Q: The target is a bacterial histidine kinase, possibly a single domain of it: MAFDDLKAELALLINQMENQPEDRHELYLQIRERLNEMRAFGMPLPEDLVKFEEELEAQFKAEEKAAKK

The starting design is a 76-residue minibinder: MSEEEKEKERLKEEAKSVVRRYLGDVAPPSIVNSLINYIDSLVGLSKAELKALITRIGELVVLIRKLFKKMKKENN

Predicted structure:
Amino acid sequence: MAFDDLKAELALLINQMENQPEDRHELYLQIRERLNEMRAFGMPLPEDLVKFEEELEAQFKAEEKAAKK
Amino acid sequence: MSEEEKEKERLKEEAKSVVRRYLGDVAPPSIVNSLINYIDSLVGLSKAELKALITRIGELVVLIRKLFKKMKKENN
């Protein structure tokens, strides 16, 4: 049935992705990529999600500057 | 309501269930509610487009969950 197929596909995706080790920088980059794909559907993202993306970007830019020195 | 529109509503309900299940205990309520509201606002998409977008949302849910779990461990 259509429910069972989507639920099964999501469960497999979630399990596979949770088993891969990733650092916070890679997680930020992948989150940004997914948000950009959602924007491509032509609907604006909710304000709180945009704010979340901006906070992550600021955090990682600050970490890059600190690591440089 | 057509059978296709009923199926789209079921897909949206499943996507919201995934968001609540996987993020509800680790992410701020503002992020959880934003994703749920975004899913509720999805109208005018084909079934194939909706499935594709829900898959992208599922991927995002996992990534956010990993991020907050990592932050939680680092702060304890």

Where do they meet?

A: The target site is mostly helical. It offers nonpolar side chains such as L10, I14, M17, M38 and F52, alongside charged ones such as E18, R24, R34 and E37. All three binder helices touch it, helix 3 most extensively. The structures and binding changes here are computational predictions, not observations.

Q: What does L35M/G58A/L60P do to the binder?

A: Binder L35 touches target L49, G58 grazes target L10, and L60 lies against target I31, R34, L35 and M38. The variant scores below the parent sequence, the best design so far, and is dropped. P60 keeps only R34 and M38, M35 just brushes target M43, and A58 adds little. Proline probably strains helix 3, though its effect is not isolated.

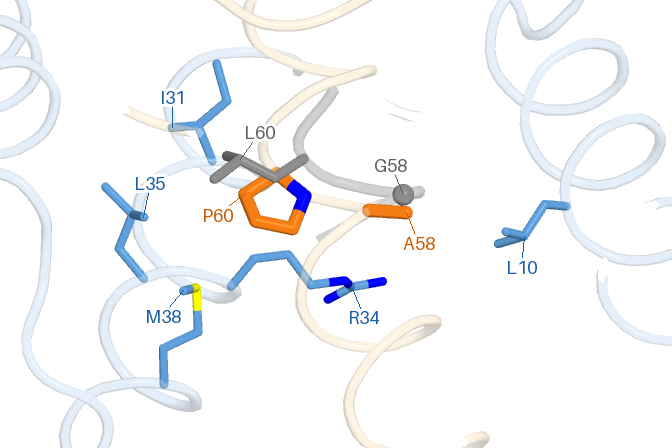
L60P and G58A near target L10, I31, R34, L35 and M38, with old side chains gray, new ones orange and target residues blue. Each close-up shows one of several predicted models, with close polar atoms joined by dashes; a bond that most other predictions lack is treated as absent in the text.

Q: And L42F/E59V/K70R?

A: L42 touches target M43, and K70 target D23 and R24. E59 meets target L13 and M17 and forms a salt bridge with R34, close to the like-charged E37. Predicted affinity is essentially unchanged, so the parent sequence stays. F42 keeps M43, V59 loses the bridge and M17 but escapes the repulsion, and R70 adds a hydrogen bond to the target E22 backbone. These changes may cancel.

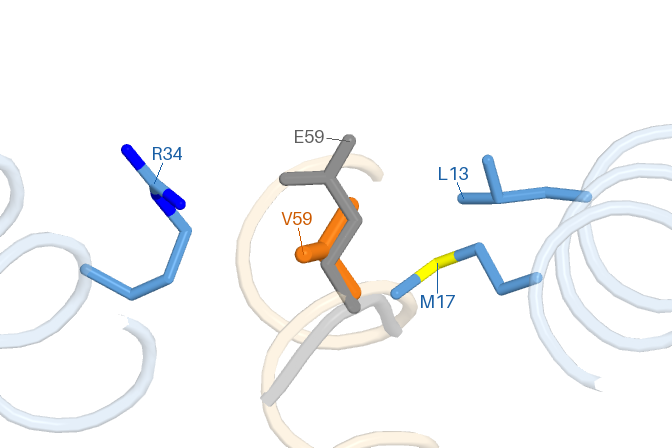
E59V beside target L13, M17 and R34.

Q: What about G58V alone?

A: This helix 3 glycine hardly reaches target L10. Computed binding goes up, and the mutation is kept. Valine rests against target L10 and I14, probably filling a nonpolar space that glycine leaves empty.

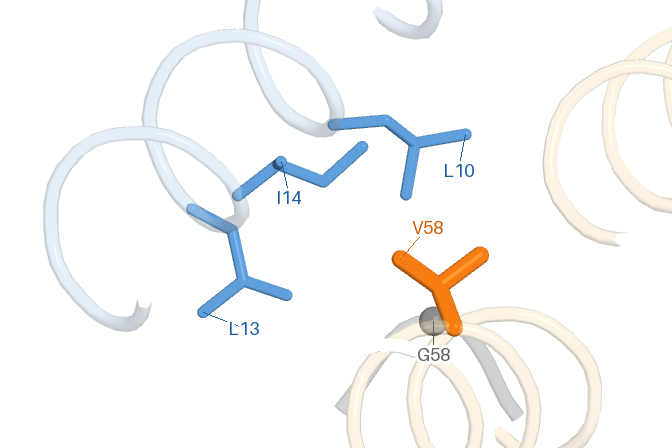
G58V beside target L10, L13 and I14.

Q: How does Y22K/R56V/L67Y fare?

A: Y22 touches target I14, R56 pairs with target E37, and L67 contacts target R24, L27, I31 and L56. Predicted affinity increases, and all three mutations carry forward. K22 forms a salt bridge with target E18, which binder R65 gives up. V56 lies against target R34 and E37, while Y67 keeps L56 and hydrogen-bonds to target Q59. The new polar pairings may help, but the credit cannot be divided.

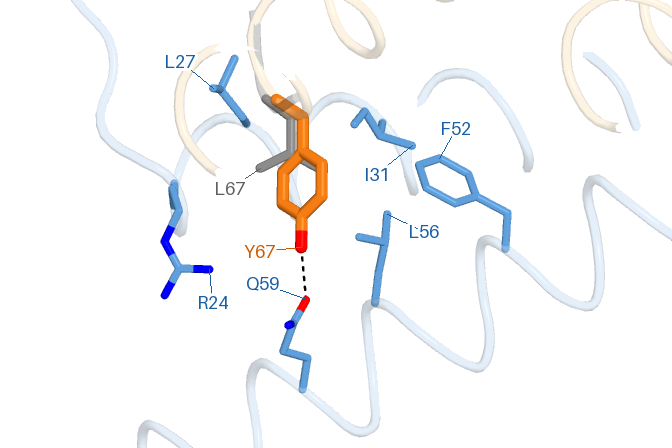
L67Y among target R24, L27, I31, F52, L56 and Q59.

Q: What happens with Y38W/V62G/K70N?

A: Y38, on helix 2, touches target M38 and P46. V62 covers target I14 and M17, and K70 meets target E22, D23, R24 and L27. The combination is computed to be unfavorable. W38 reaches further, hydrogen-bonding to the target P44 backbone, but G62 makes little contact and N70 keeps only a backbone bond to E22. Lost packing, and the lost bridge from K22, may outweigh the gain.

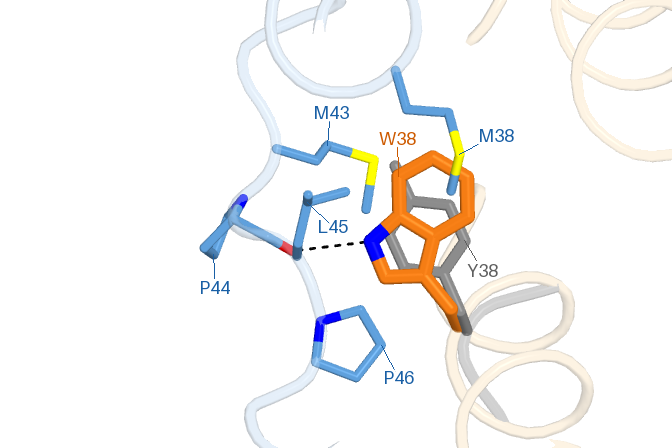
Y38W beside target M38, M43, P44, L45 and P46.

Q: And R10K/V18I/L35H?

A: These residues touch target F3, I14 and L49, respectively. The variant scores about level with the parent sequence and is not adopted. All three contacts persist, and I18 adds target L10, suggesting some tolerance at these positions.

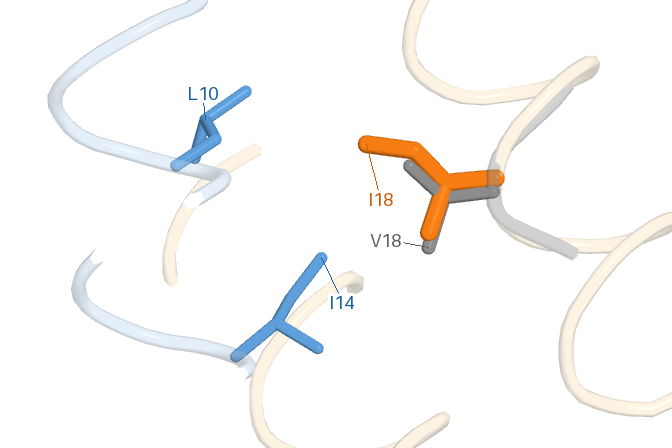
V18I beside target L10 and I14.

Q: What does E14I/K66I/Y67Q do?

A: E14 touches target F3 and K7. K66 hydrogen-bonds to the target backbone at M17 and Q20, pairs with E22 and touches L27, while Y67 meets target L56 and Q59. Computed binding goes down sharply. Q67 retains both partners, I14 shifts to target L10, and I66 touches only target R24. Losing lysine's polar network is a plausible cause, although the other mutations may contribute.

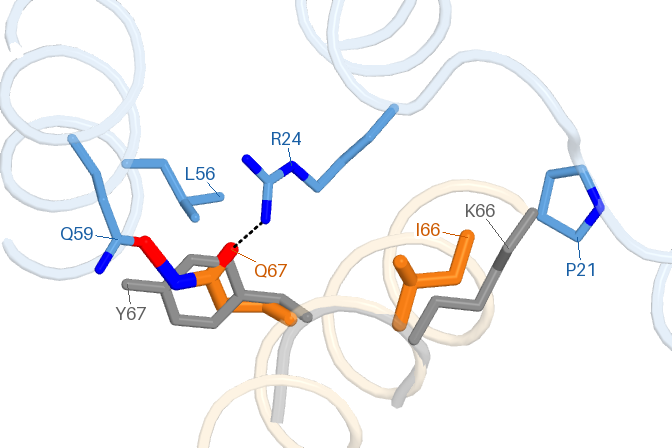
Y67Q and K66I near target P21, R24, L56 and Q59, with the old binder overlaid on the new pose.

Q: How about R10E/K12I/E59Q?

A: R10 touches target F3, K12 has no consistent partner, and E59 bridges to target R34 near E37. Predicted affinity holds steady, and the parent sequence remains. E10 still meets F3, and I12 remains without a partner. Q59 keeps its packing while losing both attraction and repulsion, which may again offset each other.

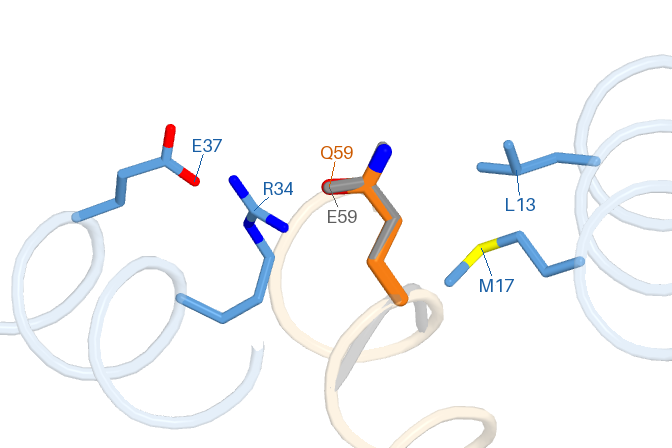
E59Q beside target L13, M17, R34 and E37.

Q: And V56R/V58G/M71L?

A: V56 touches target R34 and E37, V58 target L10 and I14, and M71 target R24. This is expected to be a weaker binder. R56 regains its E37 bridge but sits near the positive R34, while G58 and L71 make only glancing contact. Emptying position 58 likely matters, since it reverses a mutation computed to be favorable alone.

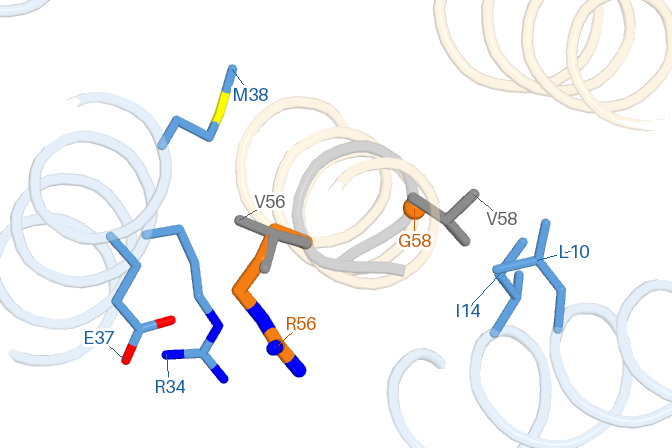
V56R and V58G near target L10, I14, R34, E37 and M38.

Q: What about V58F?

A: V58 spans target L10 and I14. With phenylalanine, predicted affinity decreases. The ring keeps only L10, and binder V18 also loses target I14. The space seems better sized for valine.

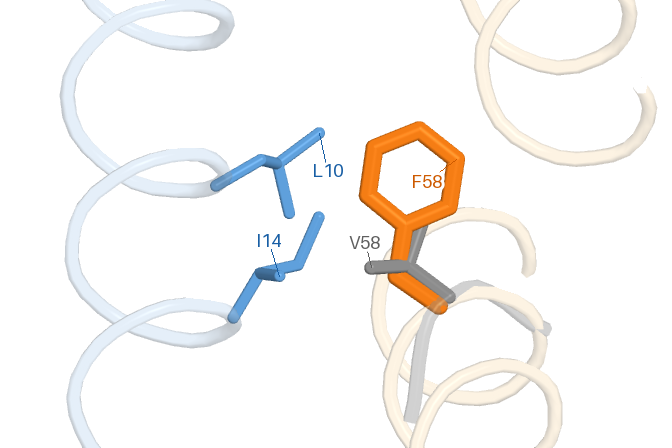
V58F beside target L10 and I14.

Q: How does R10F/I31F/V62W compare?

A: Binder R10 touches target F3, binder I31 target F52, and V62 target I14 and M17. The variant scores far below the parent sequence. Each ring gains neighbors, with W62 reaching target E18, but K22 loses its E18 bridge and V58 loses target L10. The added bulk may displace existing interactions.

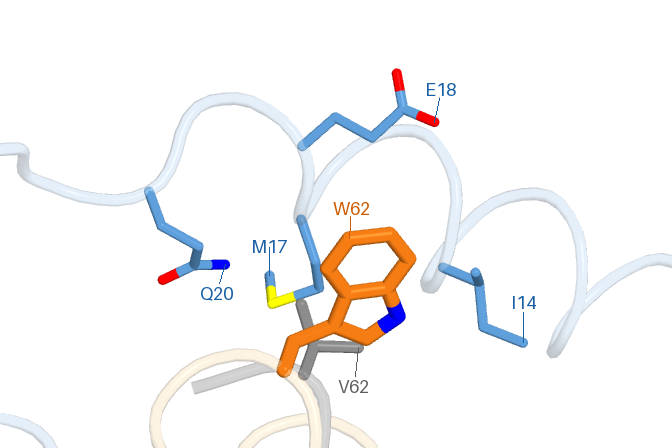
V62W beside target I14, M17, E18 and Q20.

Q: And R10V/E59T/V62F?

A: R10 meets target F3, E59 target L13, M17 and R34, and V62 target I14 and M17. Computed binding goes down. V10 and F62 keep their partners, but T59 retains only packing with R34. Binder V18 and V58 both lose target I14, and the K22 bridge breaks, perhaps because the ring crowds that patch.

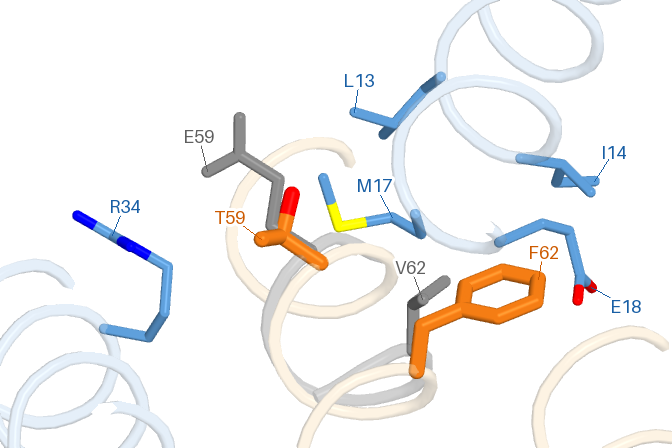
E59T and V62F near target L13, I14, M17, E18 and R34.

Q: What comes of K51I/L63T/M71V?

A: K51 touches target L6 and pairs with E9, L63 meets target M17, Q30, I31 and R34, and M71 touches target R24. The variant is computed to be favorable and becomes the parent sequence. I51 keeps L6 without the bridge, and V71 scarcely reaches R24. T63 sits against target L27, Q30 and I31, and binder Y67 gains L27. The smaller threonine might let helix 3 settle, but the contacts give no clear explanation.

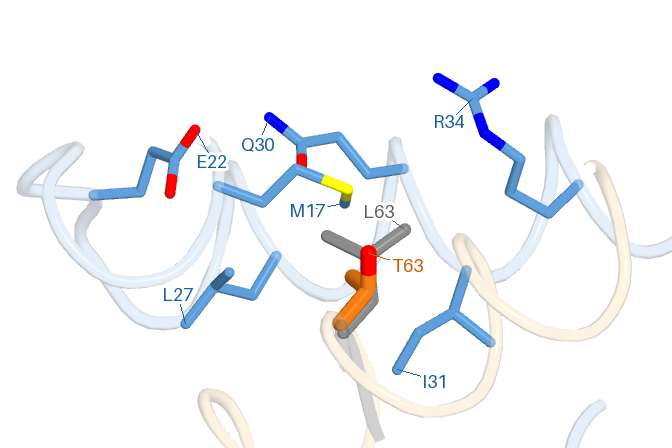
L63T among target M17, E22, L27, Q30, I31 and R34.

Q: What does I64L do?

A: I64 rests against target I31 and F52. The variant scores below the parent sequence. Leucine has the same partners, so they do not explain the result. Its different branching may shift the helix, as binder K66 loses packing with target M17.

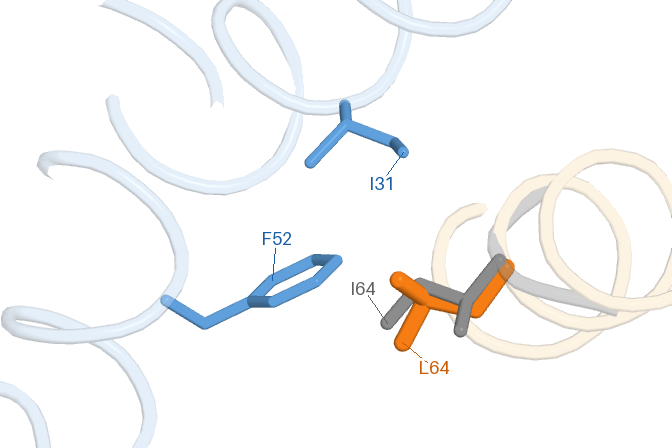
I64L beside target I31 and F52.

Q: How about Y38F/I51L/Y67L?

A: Y38 touches target M38 and P46, and I51 target L6. Y67 now contacts target R24, L27, I31, L56 and F60 and hydrogen-bonds to Q59. Predicted affinity decreases steeply. F38 and L51 keep their partners, whereas L67 loses F60 and Q59, making it the likeliest cause.

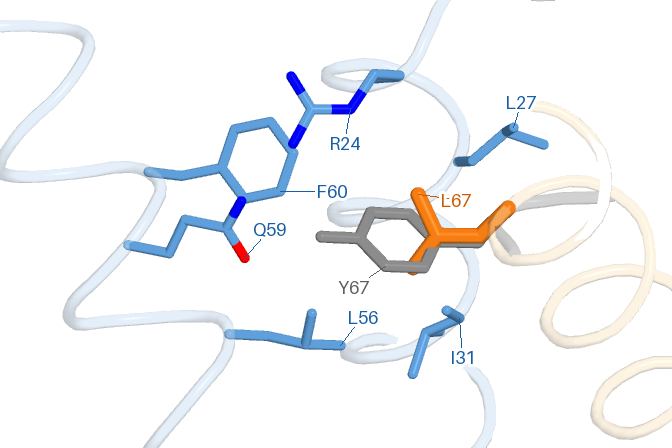
Y67L among target R24, L27, I31, L56, Q59 and F60.

Q: And R10L/L11I/K70E?

A: On helix 1, R10 touches target F3, and L11 target F3 and L6. K70 now only skims target E22, D23, R24 and L27. This is expected to be a stronger binder, and it is kept. The helix 1 partners are unchanged, while E70 lies against R24 and L27. Glutamate may suit the positive R24, though it forms no modelled salt bridge and is not tested alone.

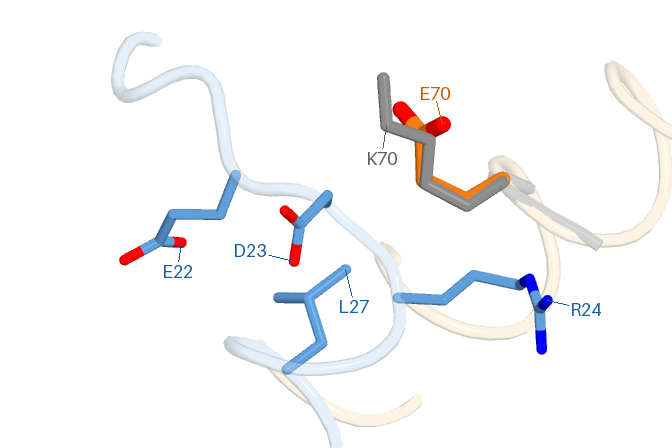
K70E beside target E22, D23, R24 and L27.

Q: What happens with Y38W/V62L/Y67I?

A: Y38 meets target M38 and P46, V62 target I14 and M17, and Y67 the target patch around L56. Computed binding goes down a long way. W38 again reaches the target P44 backbone and L62 keeps its partners, but I67 loses target R24, Q59 and F60 while gaining F52. Tyrosine's reach again looks important, though the other mutations could share the blame.

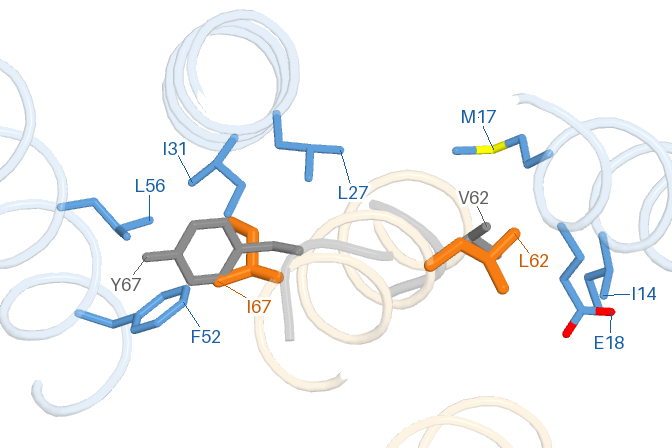
Y67I and V62L near target I14, M17, E18, L27, I31, F52 and L56.

Q: Which design is best overall?

A: The one carrying R10L/L11I/Y22K/K51I/R56V/G58V/L63T/L67Y/K70E/M71V. It scores far above the start, and its interface is predicted with confidence.

Its sequence is: MSEEEKEKELIKEEAKSVVRRKLGDVAPPSIVNSLINYIDSLVGLSKAELIALITVIVELVVTIRKYFKEVKKENN

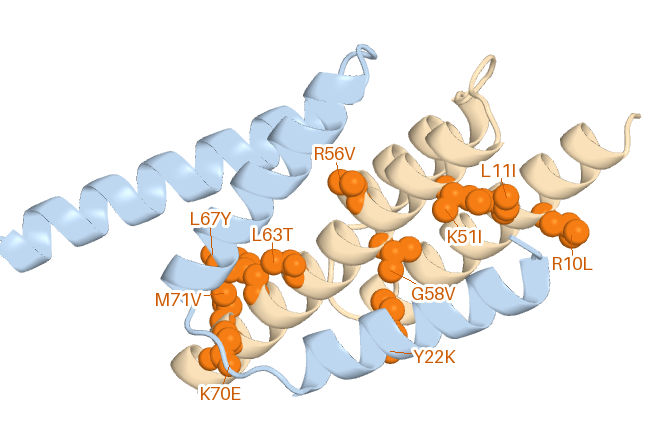
The final complex, with the target pale blue, the binder pale orange and side chains that differ from the start as orange spheres.

Q: So what does this target want from a binder?

A: The predictions favor closely fitted nonpolar side chains along binder helix 3. The clearest evidence, from single mutations, supports valine at 58 against target L10 and I14, and isoleucine at 64 against target I31 and F52. Combined mutations suggest keeping leucine at 60, valine at 62, lysine at 66 for the target backbone and E22, and tyrosine at 67 for target Q59 and F60. Binder K22, T63 and E70 arrive in favorable groups, and every variant replacing Y38 scores lower, but their individual roles remain uncertain. Binder positions 10 and 59 tolerate some variation.

The predictions argue against proline within helix 3, glycine or aromatic rings at 58 and 62, and nonpolar replacements that remove the polar contacts at 66 and 67. They favor side chains that fit without disturbing their neighbors over ones that simply touch more of the target.